# Side-chain preferences of a minibinder against a Mollicutes carrier domain

The target is a carrier domain-containing protein from Mollicutes.

Target sequence: MAIYNQIVKELKSRGAKGNITKDSEFKSLGLDSLDLMDMVVTLEEKLNIRISDDQLLSLRTIDDLLKVIEELQ

Starting binder sequence: GGMTLAELAGEDLEAVRHIYLGFGFAFFFDPELRKKSEEYRRFFREMFDAFRYLKATGRIEEFKKIIEELAQ

The two are predicted to dock like this:
């Protein structure tokens, strides 16, 4: 819950469009890849986690990121 | 190449920018495109490491500005 809301807050602060849900795809949010990469690395720093190369390669939806973060906490 | 993107970012930020733009913004978060090319998968992984390096060394805003200047 709190992590999902934080992800959404970070996305909207960078200009993400529309009604964001867990099933939303990152590529469809209207953000460029720099903003998305910045969001992910910022979350790593704030949560004191490191997302692995394999986990990064699997990211498509917000739910994918949420599940990765939950596994790492 | 023989040099990682994080290593290149320490020596030549313009070269990293050029490589990044060559792969395009939309492809970064599309797993189907990542499946199509080992070069793209390597680029995707290495770009996150380069981004972490740029944030840690205080150069991430410089990199973003260079990207934005060429998008005009």
């Amino acid at each position: 819950m709190a992590i999902y809301n934080q992800i959404v807050k970070e996305l909207k602060s960078r200009g993400a469009k529309g009604n964001i849900t867990k099933d939303s795809e990152f590529k469809s949010l209207g953000l460029d890849s720099l903003d998305l990469m910045d969001m992910v690395v910022t979350l790593e720093e704030k949560l004191n986690i490191r997302i692995s190369d394999d986990q990064l390669l699997s990211l498509r939806t917000i739910d994918d990121l949420l599940k990765v973060i939950e596994e790492l906490q | 190449g023989g040099m990682t993107l994080a290593e290149l970012a320490g020596e030549d930020l313009e070269a990293v920018r050029h490589i990044y733009l060559g792969f395009g913004f939309a492809f970064f978060f599309d797993p189907e495109l990542r499946k199509k090319s080992e070069e793209y998968r390597r680029f995707f992984r290495e770009m996150f490491d380069a981004f972490r390096y740029l944030k840690a060394t205080g150069r991430i805003e410089e990199f973003k500005k260079i990207i934005e200047e060429l998008a005009q």

All structures and outcomes here come from computational prediction, and none has been measured in an experiment.

## Around the target's Leu34 helix

The first trial applies R59K/I67V to helix 6 of the starting binder, where Arg59 makes no stable contact with the target and Ile67 rests against target Leu34. Computed binding is essentially unchanged, so the starting sequence remains the working design. Lys59 also stays out of the interface and Val67 still reaches Leu34, so these conservative mutations appear to preserve what was there.

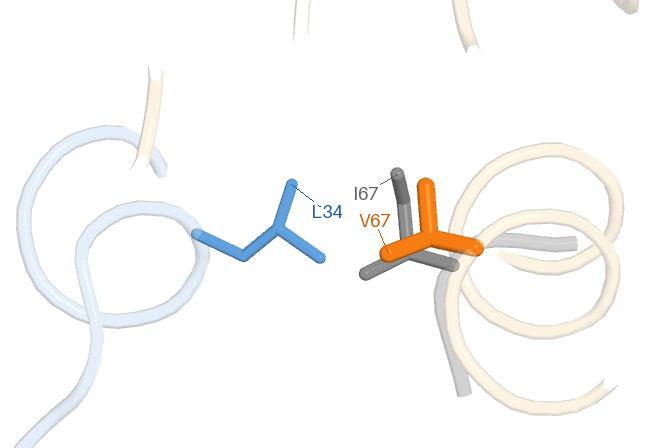
I67V beside target Leu34, with the old side chain in gray, the new one in orange and the target in blue. These views use one predicted model apiece and draw its polar contacts as dashes; the description keeps to bonds found in a majority of the models.

D49E/K55N alters binder helix 5. Asp49 forms a salt bridge with target Arg50 while lying near the like-charged Asp53, and Lys55 pairs with target Asp38 and touches Val41. The predicted effect is neutral, and neither mutation is kept. Glu49 retains the same charged neighbors, while Asn55 keeps Val41 and trades its salt bridge for a hydrogen bond to target Glu45, which may compensate.

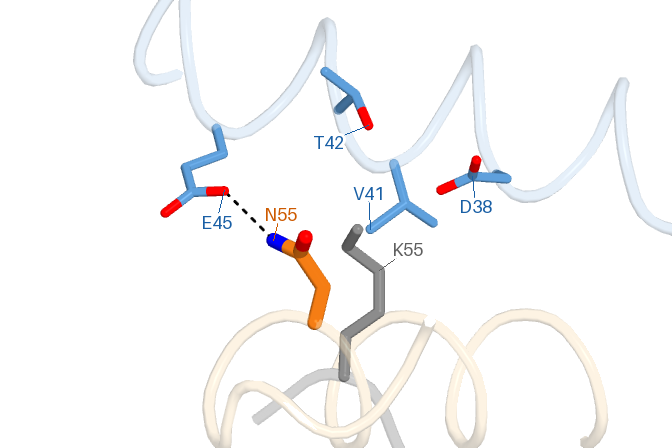
K55N with target Asp38, Val41, Thr42 and Glu45.

F25D/F51V replaces two binder aromatics: Phe25 in helix 3 lies against target Asp32 and Ser33, and Phe51 in helix 5 against Leu34, Met37, Asp38 and Val41. Computed binding goes up sharply, and the variant becomes the working design. Asp25 hydrogen-bonds to both the side chain and the backbone of Ser33, while Val51 keeps Met37 and Val41. Aspartate often suits the exposed backbone amides at the start of a helix, and valine may relieve crowding, but their contributions cannot be separated.

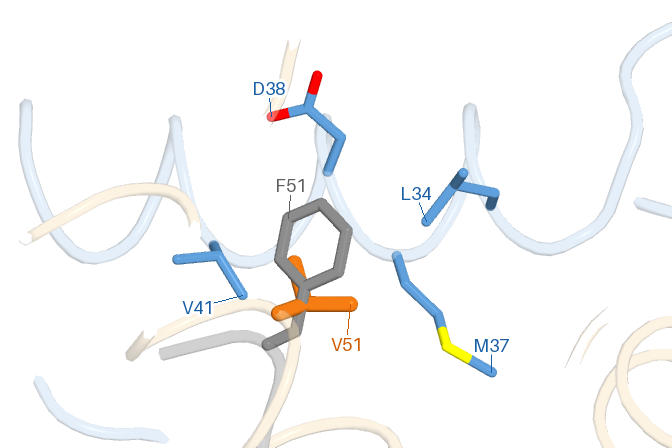
F51V with target Leu34, Met37, Asp38 and Val41.

## Target Leu57 and the adjoining loop

D25Y/R34L changes binder Asp25, the partner of target Ser33, and Arg34 in helix 4, which touches target Leu57 and hydrogen-bonds to the backbone of Leu56, Leu57 and Leu59. The calculation disfavors the pair, and it is dropped. Tyr25 finds no lasting contact, and Leu34 of the binder keeps only the packing against Leu57. Lost hydrogen bonds at either site could account for the decline.

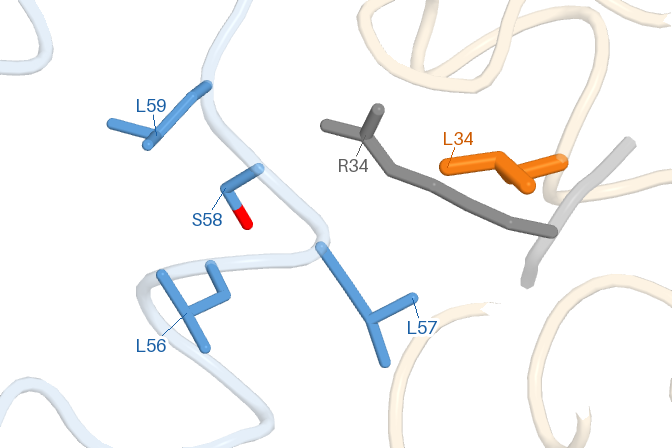
R34L with target Leu56, Leu57, Ser58 and Leu59.

In H18R/R45I, binder His18 in helix 2 has no regular target partner, whereas Arg45 in helix 5 forms a salt bridge with target Asp53. The predicted effect is positive, and both mutations are carried forward. Arg18 remains outside the interface, and Ile45 lies against both Asp53 and Leu57. Covering this target leucine may be worth more than an exposed ion pair, although an indirect contribution from Arg18 is possible.

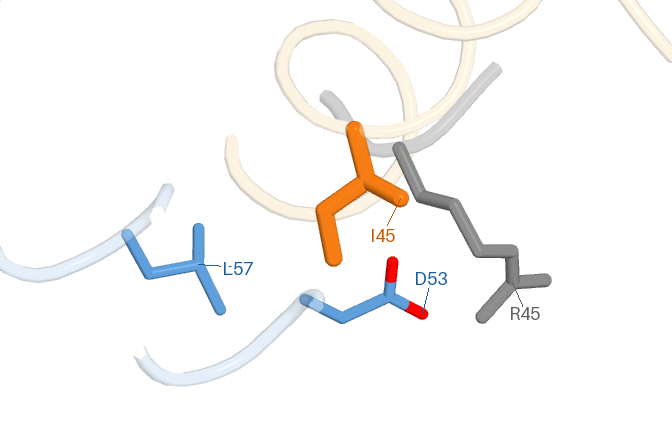
R45I with target Asp53 and Leu57.

The single mutation P31E replaces a proline in binder helix 4 that leans on target Arg60. Computed binding stays about level, and the proline is retained. Glu31 only grazes Arg60 and forms no salt bridge, a reminder that neighboring opposite charges do not necessarily pair.

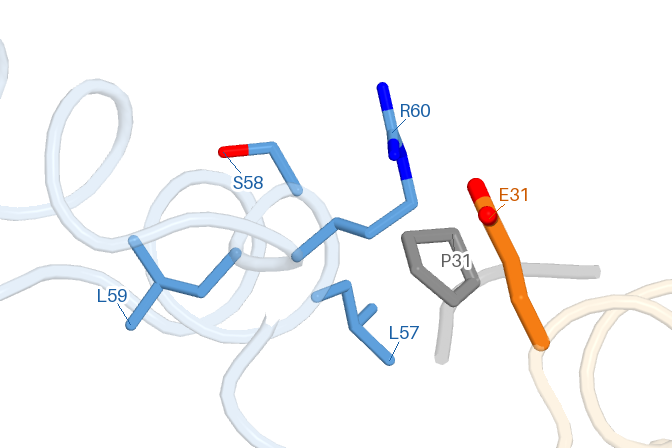
P31E with target Leu57, Ser58, Leu59 and Arg60.

P31Y/R34L changes the same proline together with binder Arg34, which at this stage contacts target Leu57 and hydrogen-bonds to its backbone. Computed binding goes down, and the working design stands. Tyr31 maintains the contact with target Arg60, but the new leucine loses the hydrogen bond and scarcely reaches Leu57. R34L has now appeared in two disfavored variants, which suggests that the arginine's reach and hydrogen bonding matter, though neither trial isolates it.

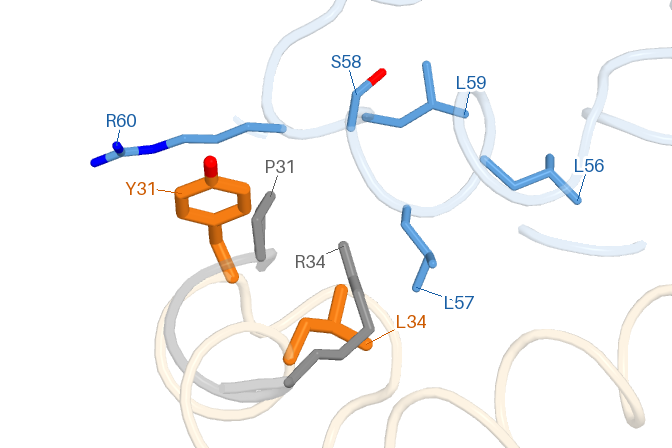
P31Y/R34L with target Leu56 through Arg60.

## The hydrophobic center and its charged rim

I45H/K55L acts on binder Ile45, which touches target Asp53 and Leu57, and on Lys55, which pairs with target Asp38, contacts Val41 and hydrogen-bonds to Thr42. The predicted effect is strongly negative, and the variant is discarded. His45 keeps the same neighbors, while Leu55 retains only Val41. A more polar histidine may cover Leu57 poorly, or the lysine's polar contacts may be missed; this trial alone cannot tell which.

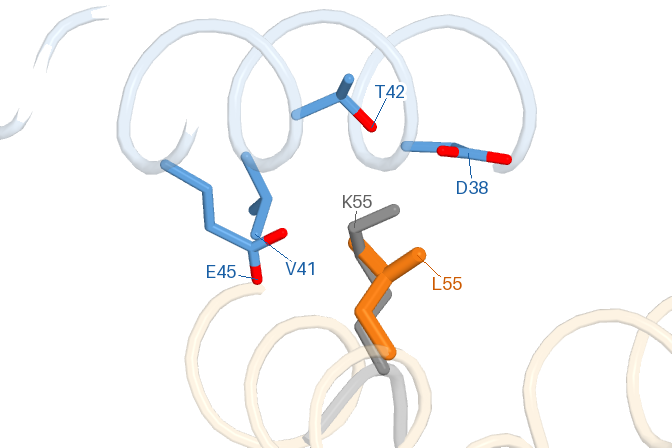
K55L with target Asp38, Val41, Thr42 and Glu45.

F44L exchanges a ring in binder helix 5 that spans target Leu56 and Leu57. The mutation is disfavored by the calculation and is not adopted. Leu44 reaches Leu57 but no longer Leu56. Because nothing else is mutated, the loss traces to this position, where hydrophobic character apparently needs to come with the size or shape of phenylalanine.

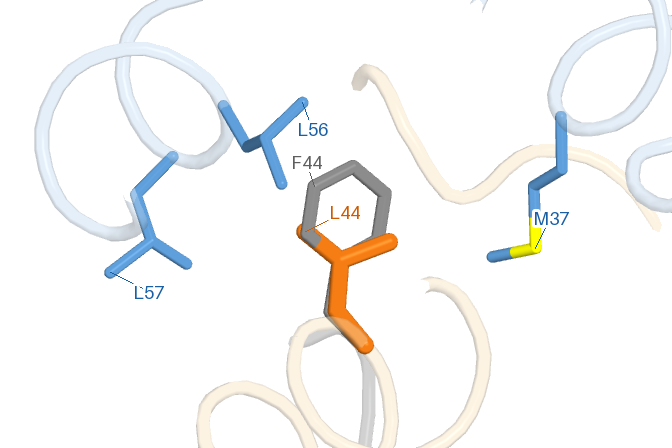
F44L with target Met37, Leu56 and Leu57.

E61D/K64L moves to binder helix 6. Glu61 sits near the like-charged target Asp38, and Lys64 touches target Leu34 while forming salt bridges with Asp35 and Asp38. Computed binding falls, so both original residues stay. Asp61 withdraws from the target, and Leu64 keeps only Leu34. Any relief of repulsion is probably outweighed by the loss of a positive charge facing the target's aspartates.

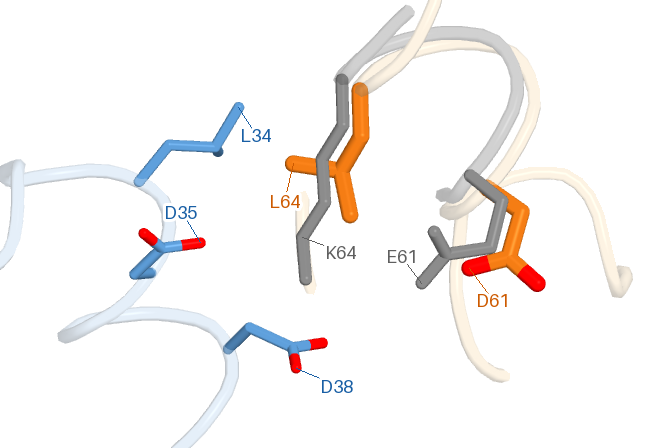
E61D/K64L with target Leu34, Asp35 and Asp38.

F48G/F63V involves binder Phe48, which sits among target Met37, Val40, Val41 and Leu56, and Phe63, which lies against target Leu34. The calculation strongly disfavors this variant, and it is set aside. Gly48 has only a marginal contact with Met37, and Val63 has no stable partner. Emptying the middle of the hydrophobic patch is a likely cause, but glycine may also destabilize helix 5, and the lost Phe63 contact may add to the cost.

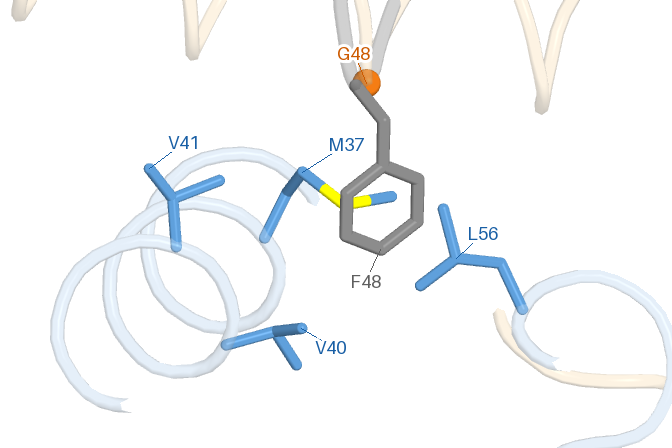
F48G with target Met37, Val40, Val41 and Leu56.

Before D49N/I67V, binder Asp49 is paired with target Arg50, and Ile67 only brushes target Leu34. The predicted effect is negative, leaving the working design as it is. Asn49 offers Arg50 a hydrogen bond in place of the salt bridge, and Val67 settles against Leu34. Since I67V and the charge-preserving D49E each appeared in neutral variants, the missing negative charge is the likelier explanation.

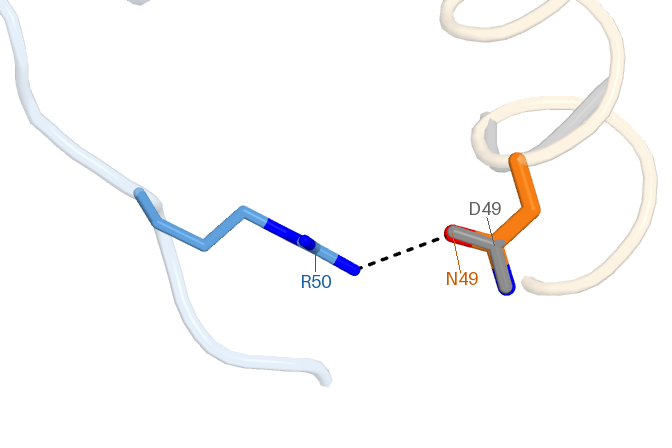
D49N with target Arg50.

## Peripheral positions and the aromatic contacts

R17A shortens an arginine in binder helix 2 that has no persistent contact with the target. Computed binding goes up, and Ala17 enters the working design. The alanine is equally detached, so contacts do not explain the gain. An effect on the binder's own fold is conceivable, as alanine suits helices well.

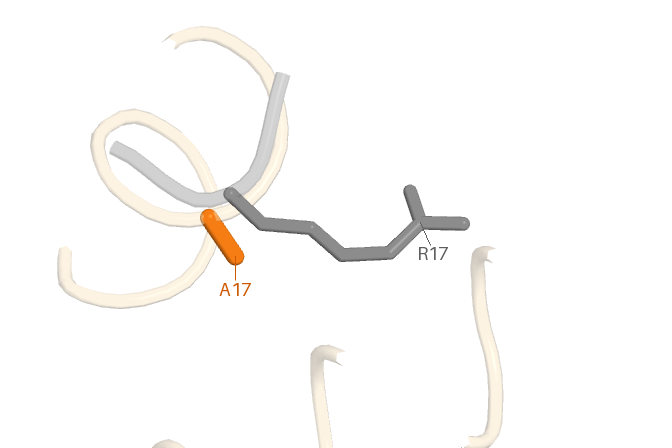
R17A, with no target residue near enough to be drawn.

R52E/F63D replaces binder Phe63, the neighbor of target Leu34, and Arg52 in helix 5. This arginine forms a salt bridge with target Glu44, hydrogen-bonds to the Ile51 backbone and lies against Val41 and the like-charged Arg50. Computed binding drops steeply, and the pair is rejected. Glu52 holds only Val41, and Asp63 loses touch with the target. Reversing the charge near Glu44 and placing a carboxylate at a hydrophobic contact could both be costly.

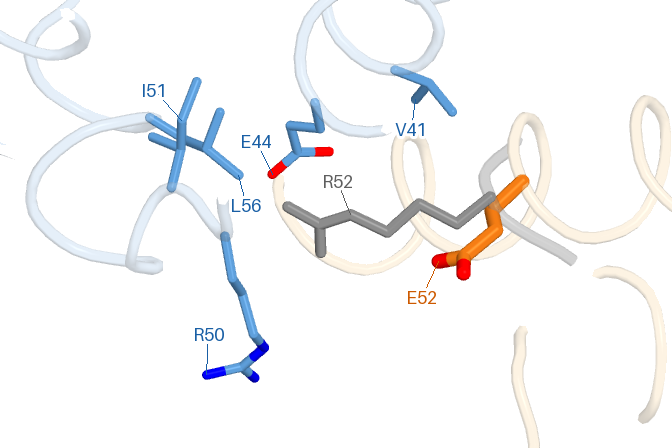
R52E with target Val41, Glu44, Arg50, Ile51 and Leu56.

P31A/K55L revisits binder Pro31, beside target Arg60, and Lys55, which now pairs with target Asp38 and Glu45, contacts Val41 and Thr42, and lies near the like-charged Arg14. The calculation shows no clear preference, and the working design is kept. Ala31 loses its contact, and Leu55 again retains only Val41. Both original side chains thus seem dispensable, which points to His45 as the main liability in I45H/K55L, although the two backgrounds differ.

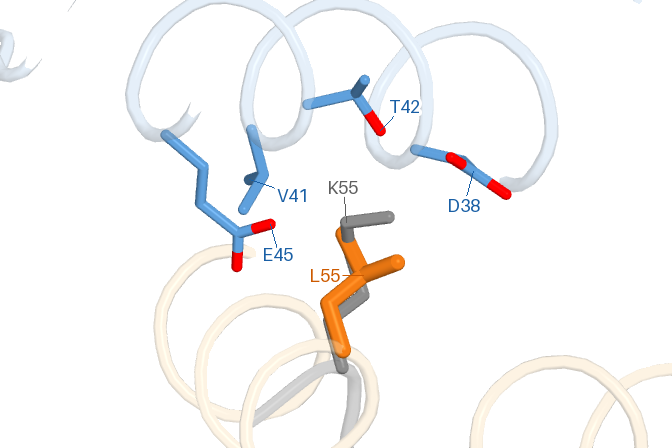
K55L among target Asp38, Val41, Thr42 and Glu45.

F29Q/P31W combines another mutation of that proline with one of Phe29, which extends from binder helix 3 to target Phe26, Lys27 and Leu36. The predicted effect is negative, and neither is carried forward. Gln29 keeps only Lys27, while Trp31 touches target Ser58 and Arg60. Lost hydrophobic packing at position 29 is a plausible cause, but a penalty for a bulky ring at position 31 would also fit the earlier P31Y/R34L result.

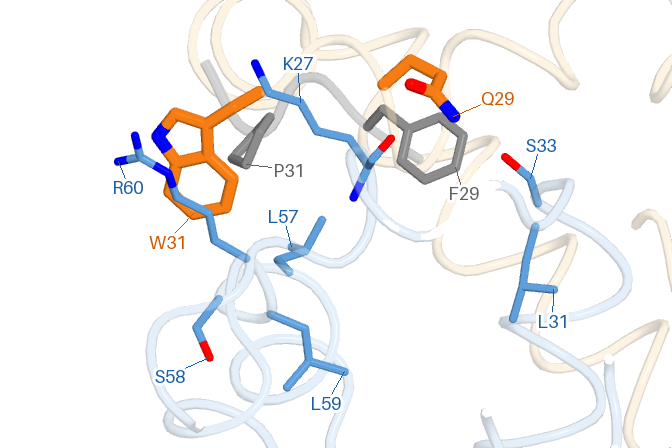
F29Q/P31W with nearby target residues, including Lys27, Ser33, Ser58 and Arg60.

I67L exchanges binder Ile67, at the fringe of target Leu34, for its isomer. Computed binding hardly moves, and isoleucine stays. Leu67 makes the same glancing contact, consistent with a peripheral position that accepts several aliphatic shapes.

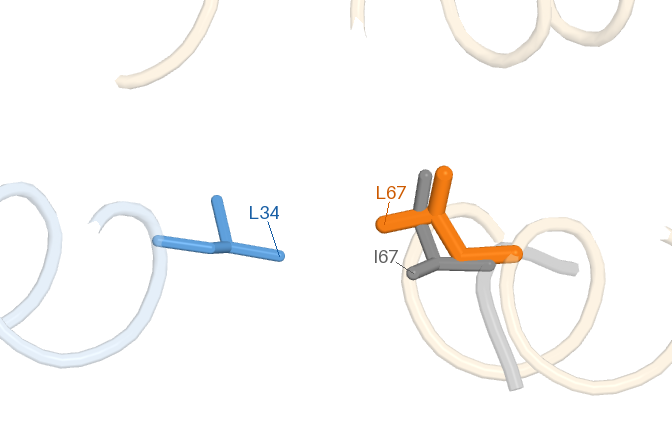
I67L with target Leu34.

F28L/F44L changes binder Phe28, which touches target Ser33, Leu36 and Met37, and Phe44, which covers target Leu56 and Leu57. The variant is disfavored by the calculation and is not retained. Leu28 keeps only Met37, and Leu44 hardly reaches Leu57. The smaller side chains appear to cover less of the hydrophobic surface, but F44L is already disfavored alone, so the cost of F28L remains uncertain.

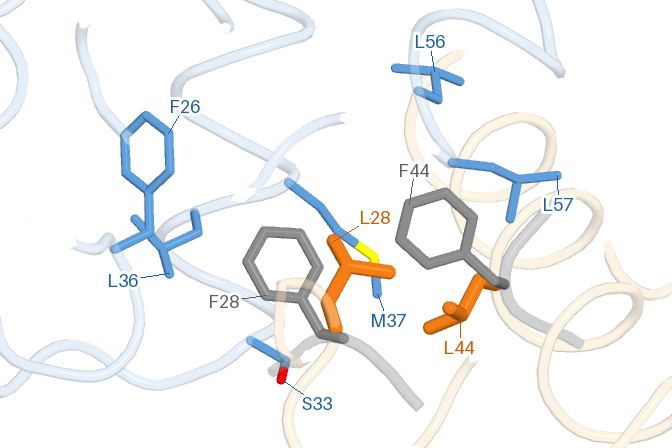
F28L/F44L with target Phe26, Ser33, Leu36, Met37, Leu56 and Leu57.

## The interface as a whole

The best design of the series carries R17A/H18R/F25D/R45I/F51V. The calculation favors it over the starting binder by a wide margin, and its interface is predicted with confidence.

Final sequence: GGMTLAELAGEDLEAVARIYLGFGDAFFFDPELRKKSEEYRRFFIEMFDAVRYLKATGRIEEFKKIIEELAQ

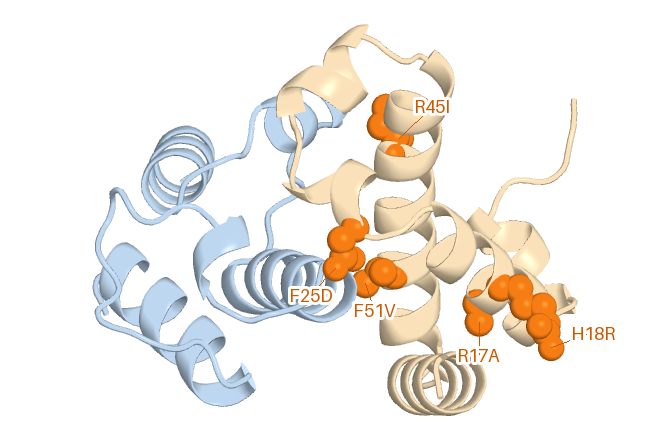
The final complex, with the target in pale blue, the binder in pale orange and side chains that differ from the start as orange spheres.

The predictions favor a binder that covers the target's hydrophobic surface, from Leu34 and Met37 across Val41 to Leu56 and Leu57, with well-fitted nonpolar side chains. The evidence for an aromatic ring is direct at binder Phe44, whereas for Phe48, Phe63 and Phe29 it comes from paired mutations, and for Phe28 mainly from its contacts. Larger is not always preferred, since the favored variants carry isoleucine at binder position 45 and valine at 51.

Around this center, the predictions favor complementary polar groups: binder Asp25 at target Ser33, Arg34 at the target backbone near Leu57, an acidic residue at 49 facing target Arg50, Arg52 facing target Glu44, and Lys64 facing target Asp35 and Asp38. Each of these preferences is inferred from paired mutations. Away from the interface, alanine is favored over arginine at binder position 17, while positions 55 and 67 tolerate some variation and position 31 accepts alanine or glutamate. The changes to avoid, by these calculations, are shrinking the central rings at binder positions 44 and 48, placing polar side chains at 29, 45 or 63, and removing or reversing the charges at 25, 34, 49, 52 and 64.